Biochemist: What are we starting from? I have the target, a surface-adhesin protein E-like domain-containing protein from Burkholderiaceae: MMKTRLKLLITCLFTLSSSFAFGAWDELGSNEFITVLIDKSSIKKSGDKVQVLSMLDLKKPGVEPKTKSPVNSIIGLNEYHCGQVQYRPLEVKFMSGKRGTGKVVEDIKTPDSSFEAIASGDWPAGVYNLACRPN

And the starting nanobody: EVQLVESGGGLVQPGGSLTLSCAASGFDSRLLLVAWYRQAPGKKRELVAGIIVFGVFTYMDSVKGRFTISRDNAKNSVYLQMNSLRAEDTAVYYCATGHKFSRPDDYVWGQGTLVTVSS

Predicted complex (target, then binder):
């Protein structure tokens, strides 16, 4: 009786997880270390600035330098200054699993970070091109 | 001008240890990726270890637990501590740097340091 109810609950949870497309995460490109992804549904425009979630999915397991804990993906909330071609981090979450899964290993909030230029061919360039696209 | 100079290679017996150094000049190594690659005779160059985006450390599987990458900010230098060395670790080791999403063709490379593991 109790074992059957637990199996049903577990099956329902797995079914719900399977039908949920975790992450409207679109891949933008990769190198040998990371794949860059964007969550297009997270784009929030305010004047000449845009906030957007992006993810760096690690191709090999990493080690977070402060905690020494395993890291497999990094989710960032970044702000882009579209006219200036600049960006800044607002929040960075280090995740233990691939594709933003697992536990939060470290969560760093930088609401007062400075804007920095987006170098050609650097990982923010693809995010900028999508997030700063005119309507 | 961005420059990288490797040192610390040599001849060592199996099970031995070596520390490789990569001295950076013309840039702050904290702002870019810095990685160690190696190339054995007749083999493709392969990633060994790196300090990548947000300072995360990464290692190839065969060196995990044996090699440790570290940084000395005061010397603008990156190190590779190599323990429990094996014959298959014999290679020329290169330090390389580039933008966090760049590809190897765009890196600045050191000239390499030879590590020979032989009894």
């Amino acid at each position: 009786m109790m074992k059957t109810r637990l199996k049903l609950l577990i099956t329902c949870l797995f079914t719900l997880s399977s039908s949920f497309a975790f992450g409207a995460w679109d891949e933008l490109g990769s190198n040998e270390f990371i794949t860059v992804l964007i969550d297009k549904s997270s784009i929030k425009k305010s004047g000449d600035k845009v906030q957007v979630l992006s993810m760096l999915d690690l191709k090999k397991p990493g080690v977070e330098p402060k905690t020494k804990s395993p890291v497999n993906s990094i989710i960032g909330l970044n702000e882009y200054h579209c006219g200036q071609v600049q960006y800044r981090p607002l929040e960075v979450k280090f995740m233990s699993g691939k594709r933003g899964t697992g536990k939060v290993v470290e969560d760093i909030k930088t609401p007062d970070s400075s804007f920095e230029a987006i170098a050609s061919g650097d990982w923010p360039a693809g995010v900028y091109n999508l997030a700063c696209r005119p309507n | 001008e961005v420059q990288l100079v490797e040192s610390g290679g040599g001849l060592v017996q199996p099970g031995g240890s070596l520390t490789l150094s990569c001295a950076a000049s013309g840039f702050d190594s904290r702002l870019l990726l810095v990685a160690w690659y190696r190339q054995a005779p007749g083999k493709k160059r392969e990633l060994v270890a790196g300090i990548i985006v947000f300072g995360v450390f990464t290692y190839m599987d065969s060196v995990k637990g044996r090699f440790t990458i570290s940084r000395d900010n005061a010397k603008n230098s990156v190190y590779l501590q190599m323990n429990s060395l094996r014959a298959e670790d014999t290679a020329v080791y290169y330090c390389a740097t580039g933008h966090k999403f760049s590809r190897p063709d765009d890196y600045v490379w050191g000239q390499g340091t030879l590590v020979t593991v032989s009894s």

Structural biologist: The site includes a hydrophobic stretch of target strands around Ile34, Leu56 and Phe94, with loop residues such as Phe33 and Trp123. The binder approaches mainly through CDR2 and CDR3. Numbering is sequential along each chain, not an antibody scheme. All structures and binding effects here are predictions, not experimental findings.

Biochemist: With that nanobody as our template, how is binding affected by F54P and Y107F?

Structural biologist: Negatively, in the prediction. Binder Phe54 lies against target Leu56, Ile74, Val92 and Phe94, whereas proline only grazes Phe94. That lost hydrophobic cover probably outweighs the closer contact of binder Phe107 with target Phe33.

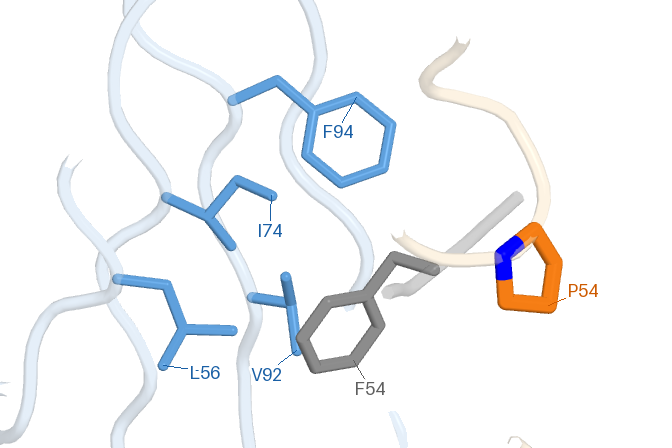
F54P, with the old side chain gray, the new one orange, and target Leu56, Ile74, Val92 and Phe94 blue. Each close-up shows one of several predicted models, with close polar atoms joined by dashes; the text goes by what most predictions agree on, which may be fewer bonds.

Biochemist: Tell me whether V53P with F57L affects binding.

Structural biologist: It isn't predicted to, so the template stays. Binder Pro53 trades target Ile34 for Trp123, and binder Leu57 keeps the backbone hydrogen bond to target Val63.

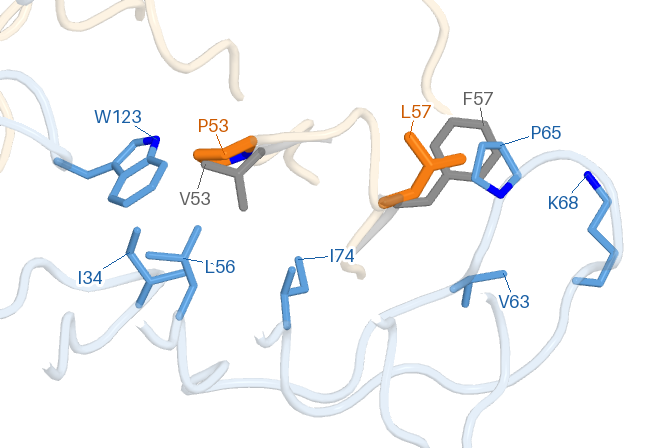
F57L and V53P beside target Leu56, Val63, Pro65 and Trp123.

Biochemist: Any benefit from F57N, H99Y, K100R and Y107W?

Structural biologist: None. They're a large predicted liability, despite new contacts that include a salt bridge from binder Arg100 to target Asp122. Polar Asn57 keeps its backbone bond but stops resting against target Val63 and Pro65, which may contribute.

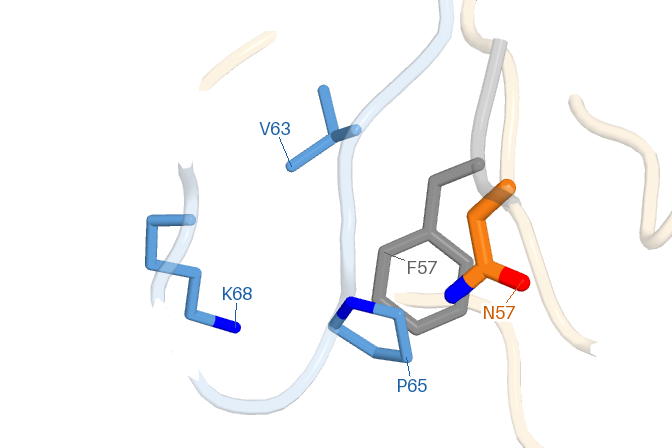
F57N beside target Val63, Pro65 and Lys68.

Biochemist: Is the G55Y, F101L variant a stronger binder than the template?

Structural biologist: No, it's predicted to be much weaker, and the pose shifts. Binder Phe101 reaches target Gly29 through Asn31, Ile34, Val36, Asp122 and Trp123. Leucine retains only Trp123, suggesting a poorly filled pocket, while binder Tyr55 merely brushes target Gly62.

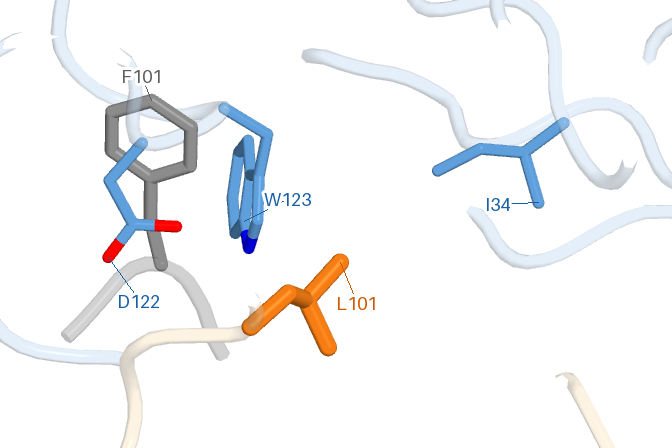
F101L near target Ile34, Asp122 and Trp123, with the old binder overlaid on the new pose.

Biochemist: How do V53Y, F54M, F101T and R103T affect binding?

Structural biologist: Very negatively, as modelled. Binder Met54 keeps only target Phe94, and binder Thr101 only target Val36. The new Tyr53 picks up target Ile74 and Val92, apparently too little to offset thinning both hydrophobic patches.

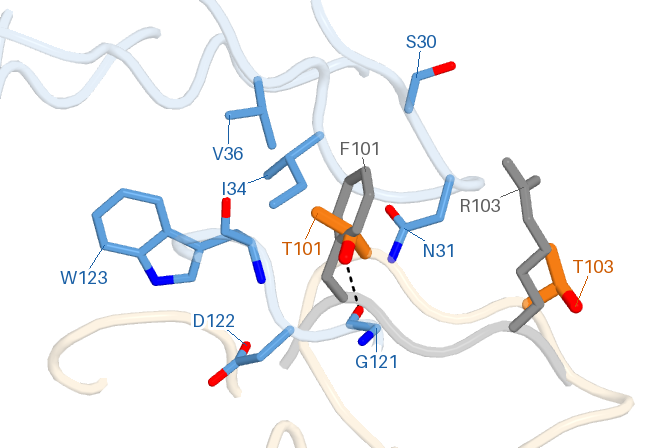
F101T and R103T with target Ile34, Val36 and Trp123.

Biochemist: Does I52L with V56W affect binding?

Structural biologist: It seems to: predicted binding weakens sharply. In the template, Ile52 meets target Phe33 and Leu58, and Val56 meets target Gly62 and Phe94. Tryptophan may be too bulky, but the variant can't be placed reliably enough to tell.

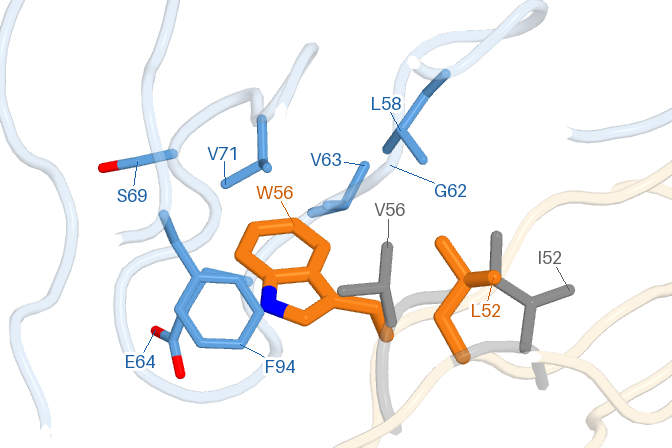
V56W and I52L with target Leu58, Gly62 and Phe94.

Biochemist: Any gain from I52M and V56Y?

Structural biologist: No, a large computed loss. The binder docks differently, with its Met52 disengaged and its Tyr56 against target Ile108 and Thr110. Crowding at position 56 is again plausible, though position 52 changes too.

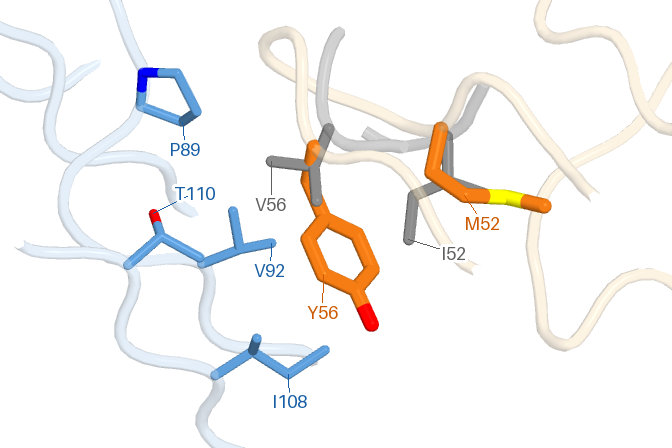
V56Y and I52M near target Ile108 and Thr110, with the old binder overlaid on the new pose.

Biochemist: Is the L31A, F54Y variant stronger than the template?

Structural biologist: Yes, it's predicted to be stronger, and becomes the template. Binder Tyr54 keeps phenylalanine's hydrophobic partners, and binder position 31 makes no lasting contact before or after. The contacts don't explain the gain.

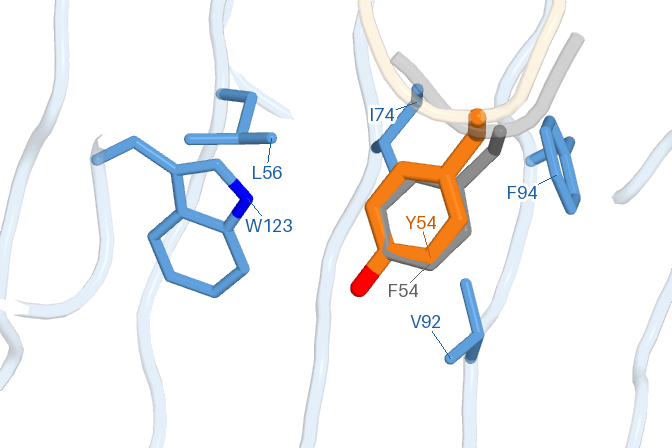
F54Y among target Leu56, Ile74, Val92, Phe94 and Trp123.

Biochemist: How is binding affected by T58D and F101Q?

Structural biologist: Very badly, the prediction says, with no dependable pose. In the template, Thr58 touches target Phe33 and Phe101 occupies the pocket by target Val36. Charged or polar replacements probably suit those greasy surfaces poorly.

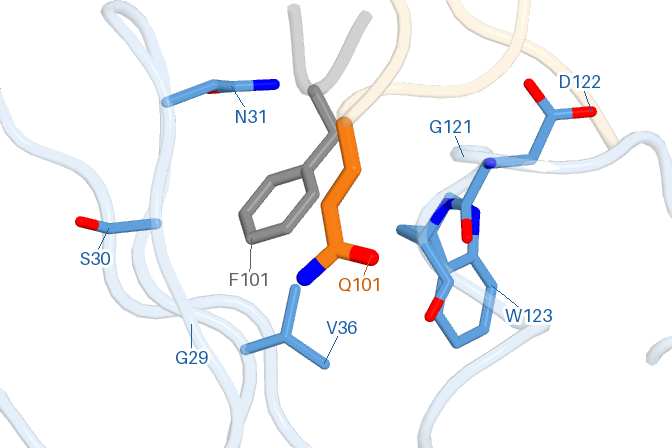
F101Q with target Asn31, Val36 and Trp123.

Biochemist: Tell me whether R30S with F57L makes a difference.

Structural biologist: It seems to: predicted binding improves, and both join the template. Binder Leu57 keeps its backbone bond to target Val63 but loses side-chain packing, while binder Thr58 gains a hydrogen bond to the backbone of target Pro61. That bond may help. Binder position 30 has no stable contact either way, and neither substitution can take sole credit.

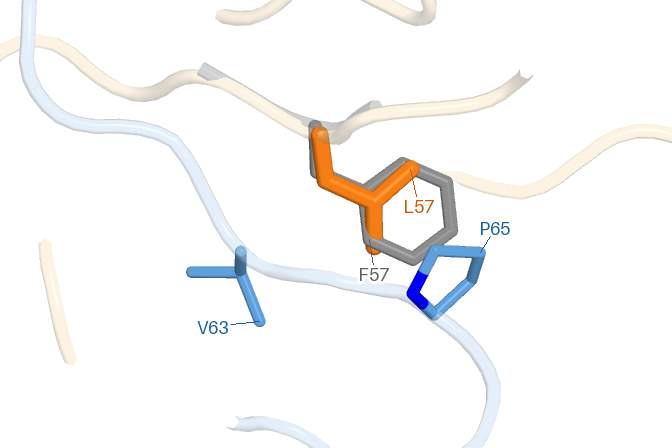
F57L beside target Val63 and Pro65.

Biochemist: Any benefit from V53I and L57M?

Structural biologist: No predicted benefit, no harm, so neither is kept. Binder Ile53 exchanges target Ile34 for Trp123, and binder Met57 leans on target Val63 with the backbone bond intact.

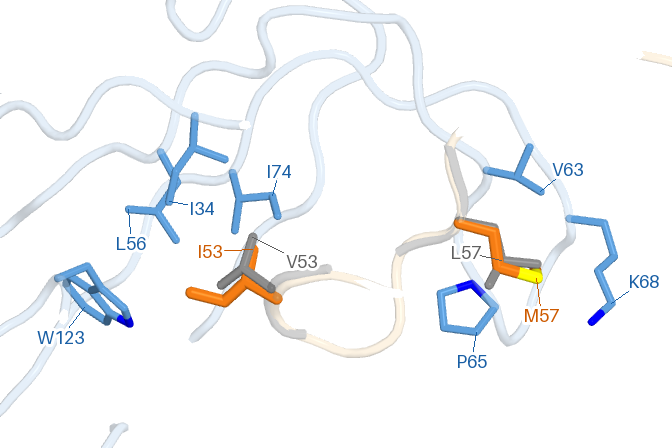
V53I and L57M with target Ile34, Leu56, Val63 and Trp123.

Biochemist: Is the variant with V56A, H99G, F101P and R103P stronger?

Structural biologist: No, far weaker by prediction. The pose moves, binder Pro101 covers less of the pocket, and binder Pro103 loses arginine's hydrogen bond to the backbone of target Ser30. Binder Asp28 also approaches target Asp122, where repulsion may add to the cost.

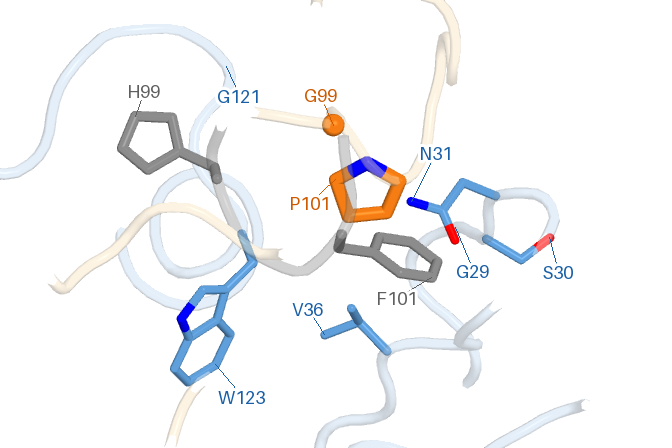
F101P and H99G near target Ser30, Val36 and Trp123, with the old binder overlaid on the new pose.

Biochemist: How does binding respond to F101V and S102G?

Structural biologist: It's predicted to fall steeply. Binder Val101 reaches only target Trp123, and binder Gly102 loses serine's backbone hydrogen bonds to target Asn31 and Gly121. The smaller residues seem to loosen CDR3's hold on this template's pocket.

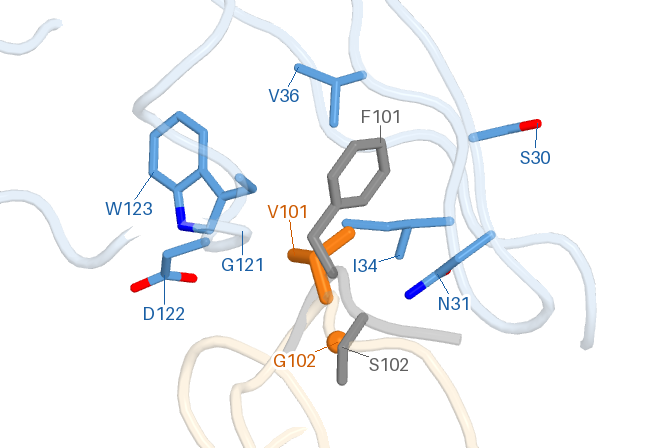
F101V and S102G with target Asn31, Gly121 and Trp123.

Biochemist: Do L33I, I52L, F101V and S102G together affect binding?

Structural biologist: They seem to: modelled binding improves, making this the template. Binder Ile33 and Leu52 both stay against target Phe33, though contact with target Leu58 goes. Binder Val101 now nestles among target Gly29, Ser30, Ile34, Val36 and Trp123, with a backbone bond to Gly121. The binder's own Ser30 gains hydrogen bonds to target Tyr87 and Glu116.

Since the CDR3 pair fares badly alone, L33I, I52L or both make the difference, perhaps by reseating the binder so that valine fits.

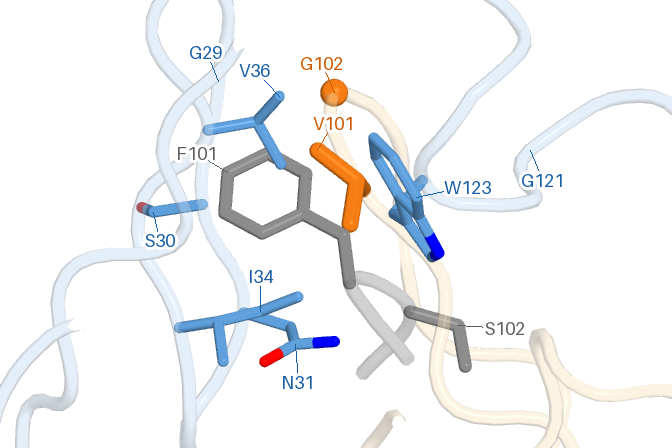
F101V and S102G near target Ile34, Val36 and Gly121, with the old binder overlaid on the new pose.

Biochemist: Any benefit from L57I and Y107I?

Structural biologist: Neither benefit nor harm is predicted, and the template stands. Binder Ile57 preserves leucine's contacts. Binder Ile107 loses tyrosine's hydrogen bond to target Glu32, suggesting that bond is dispensable.

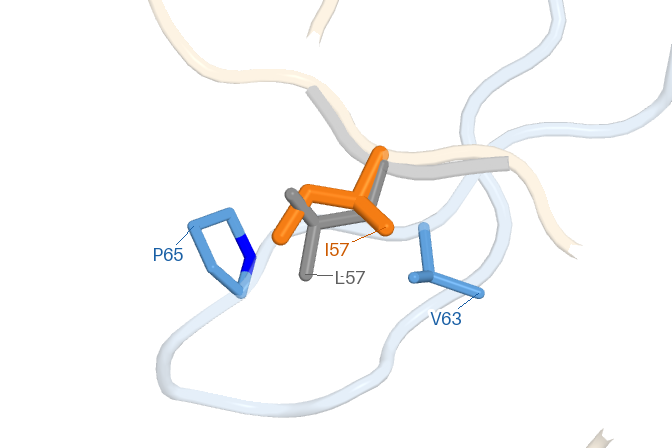
L57I beside target Val63 and Pro65.

Biochemist: Is the V101F, R103Q variant stronger than the template?

Structural biologist: No, it's expected to be much weaker. Binder Phe101 occupies the pocket, but binder Ser30 loses its bonds to target Tyr87 and Glu116, and binder Gln103 lacks arginine's bond to target Ser120. The larger ring may now push CDR1 away, though the arginine could also matter.

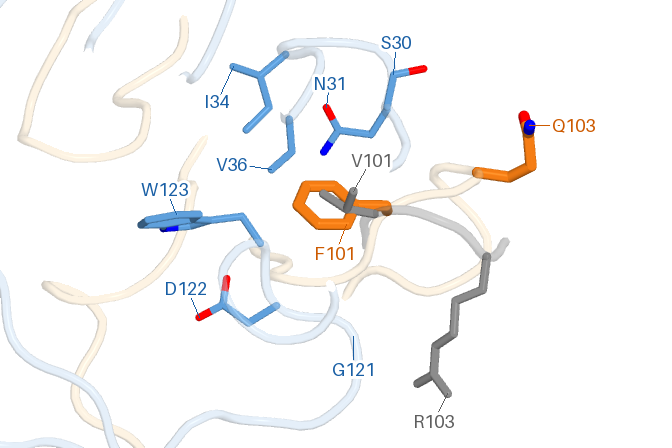
V101F and R103Q with target Ile34, Asp122 and Trp123.

Biochemist: Which design comes out best?

Structural biologist: The one carrying R30S, L31A, L33I, I52L, F54Y, F57L, F101V and S102G, predicted to bind far better than the start, with a confidently modelled interface: EVQLVESGGGLVQPGGSLTLSCAASGFDSSALIVAWYRQAPGKKRELVAGILVYGVLTYMDSVKGRFTISRDNAKNSVYLQMNSLRAEDTAVYYCATGHKVGRPDDYVWGQGTLVTVSS

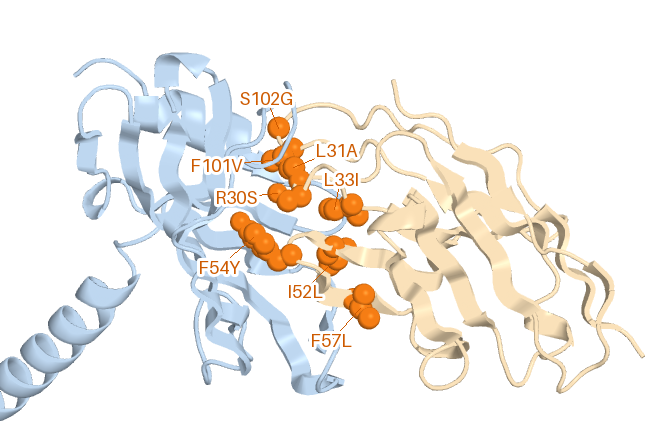
The final complex, with the target pale blue, the binder pale orange and side chains that differ from the start as orange spheres.

Biochemist: So what does this target want from a binder?

Structural biologist: The predictions favor an aromatic residue at binder position 54, covering target Leu56, Ile74, Val92 and Phe94; in the final design, that tyrosine also hydrogen-bonds to target Asn78. They favor aliphatic residues at binder 33 and 52 and threonine at 58 around target Phe33, and compact valine at binder 56. Binder 57 bonds to target Val63 through its backbone and accepts several hydrophobic side chains.

Binder 101 needs a hydrophobic residue matched to its context: phenylalanine with the original Leu33 and Ile52, valine with Ile33, Leu52 and Gly102. The latter arrangement also lets binder Ser30 bond to target Tyr87 and Glu116.

The predictions discourage losing the ring at binder 54, bulky aromatics at 56, and polar residues at 57 or 101, though each warning comes from substitutions made in combination.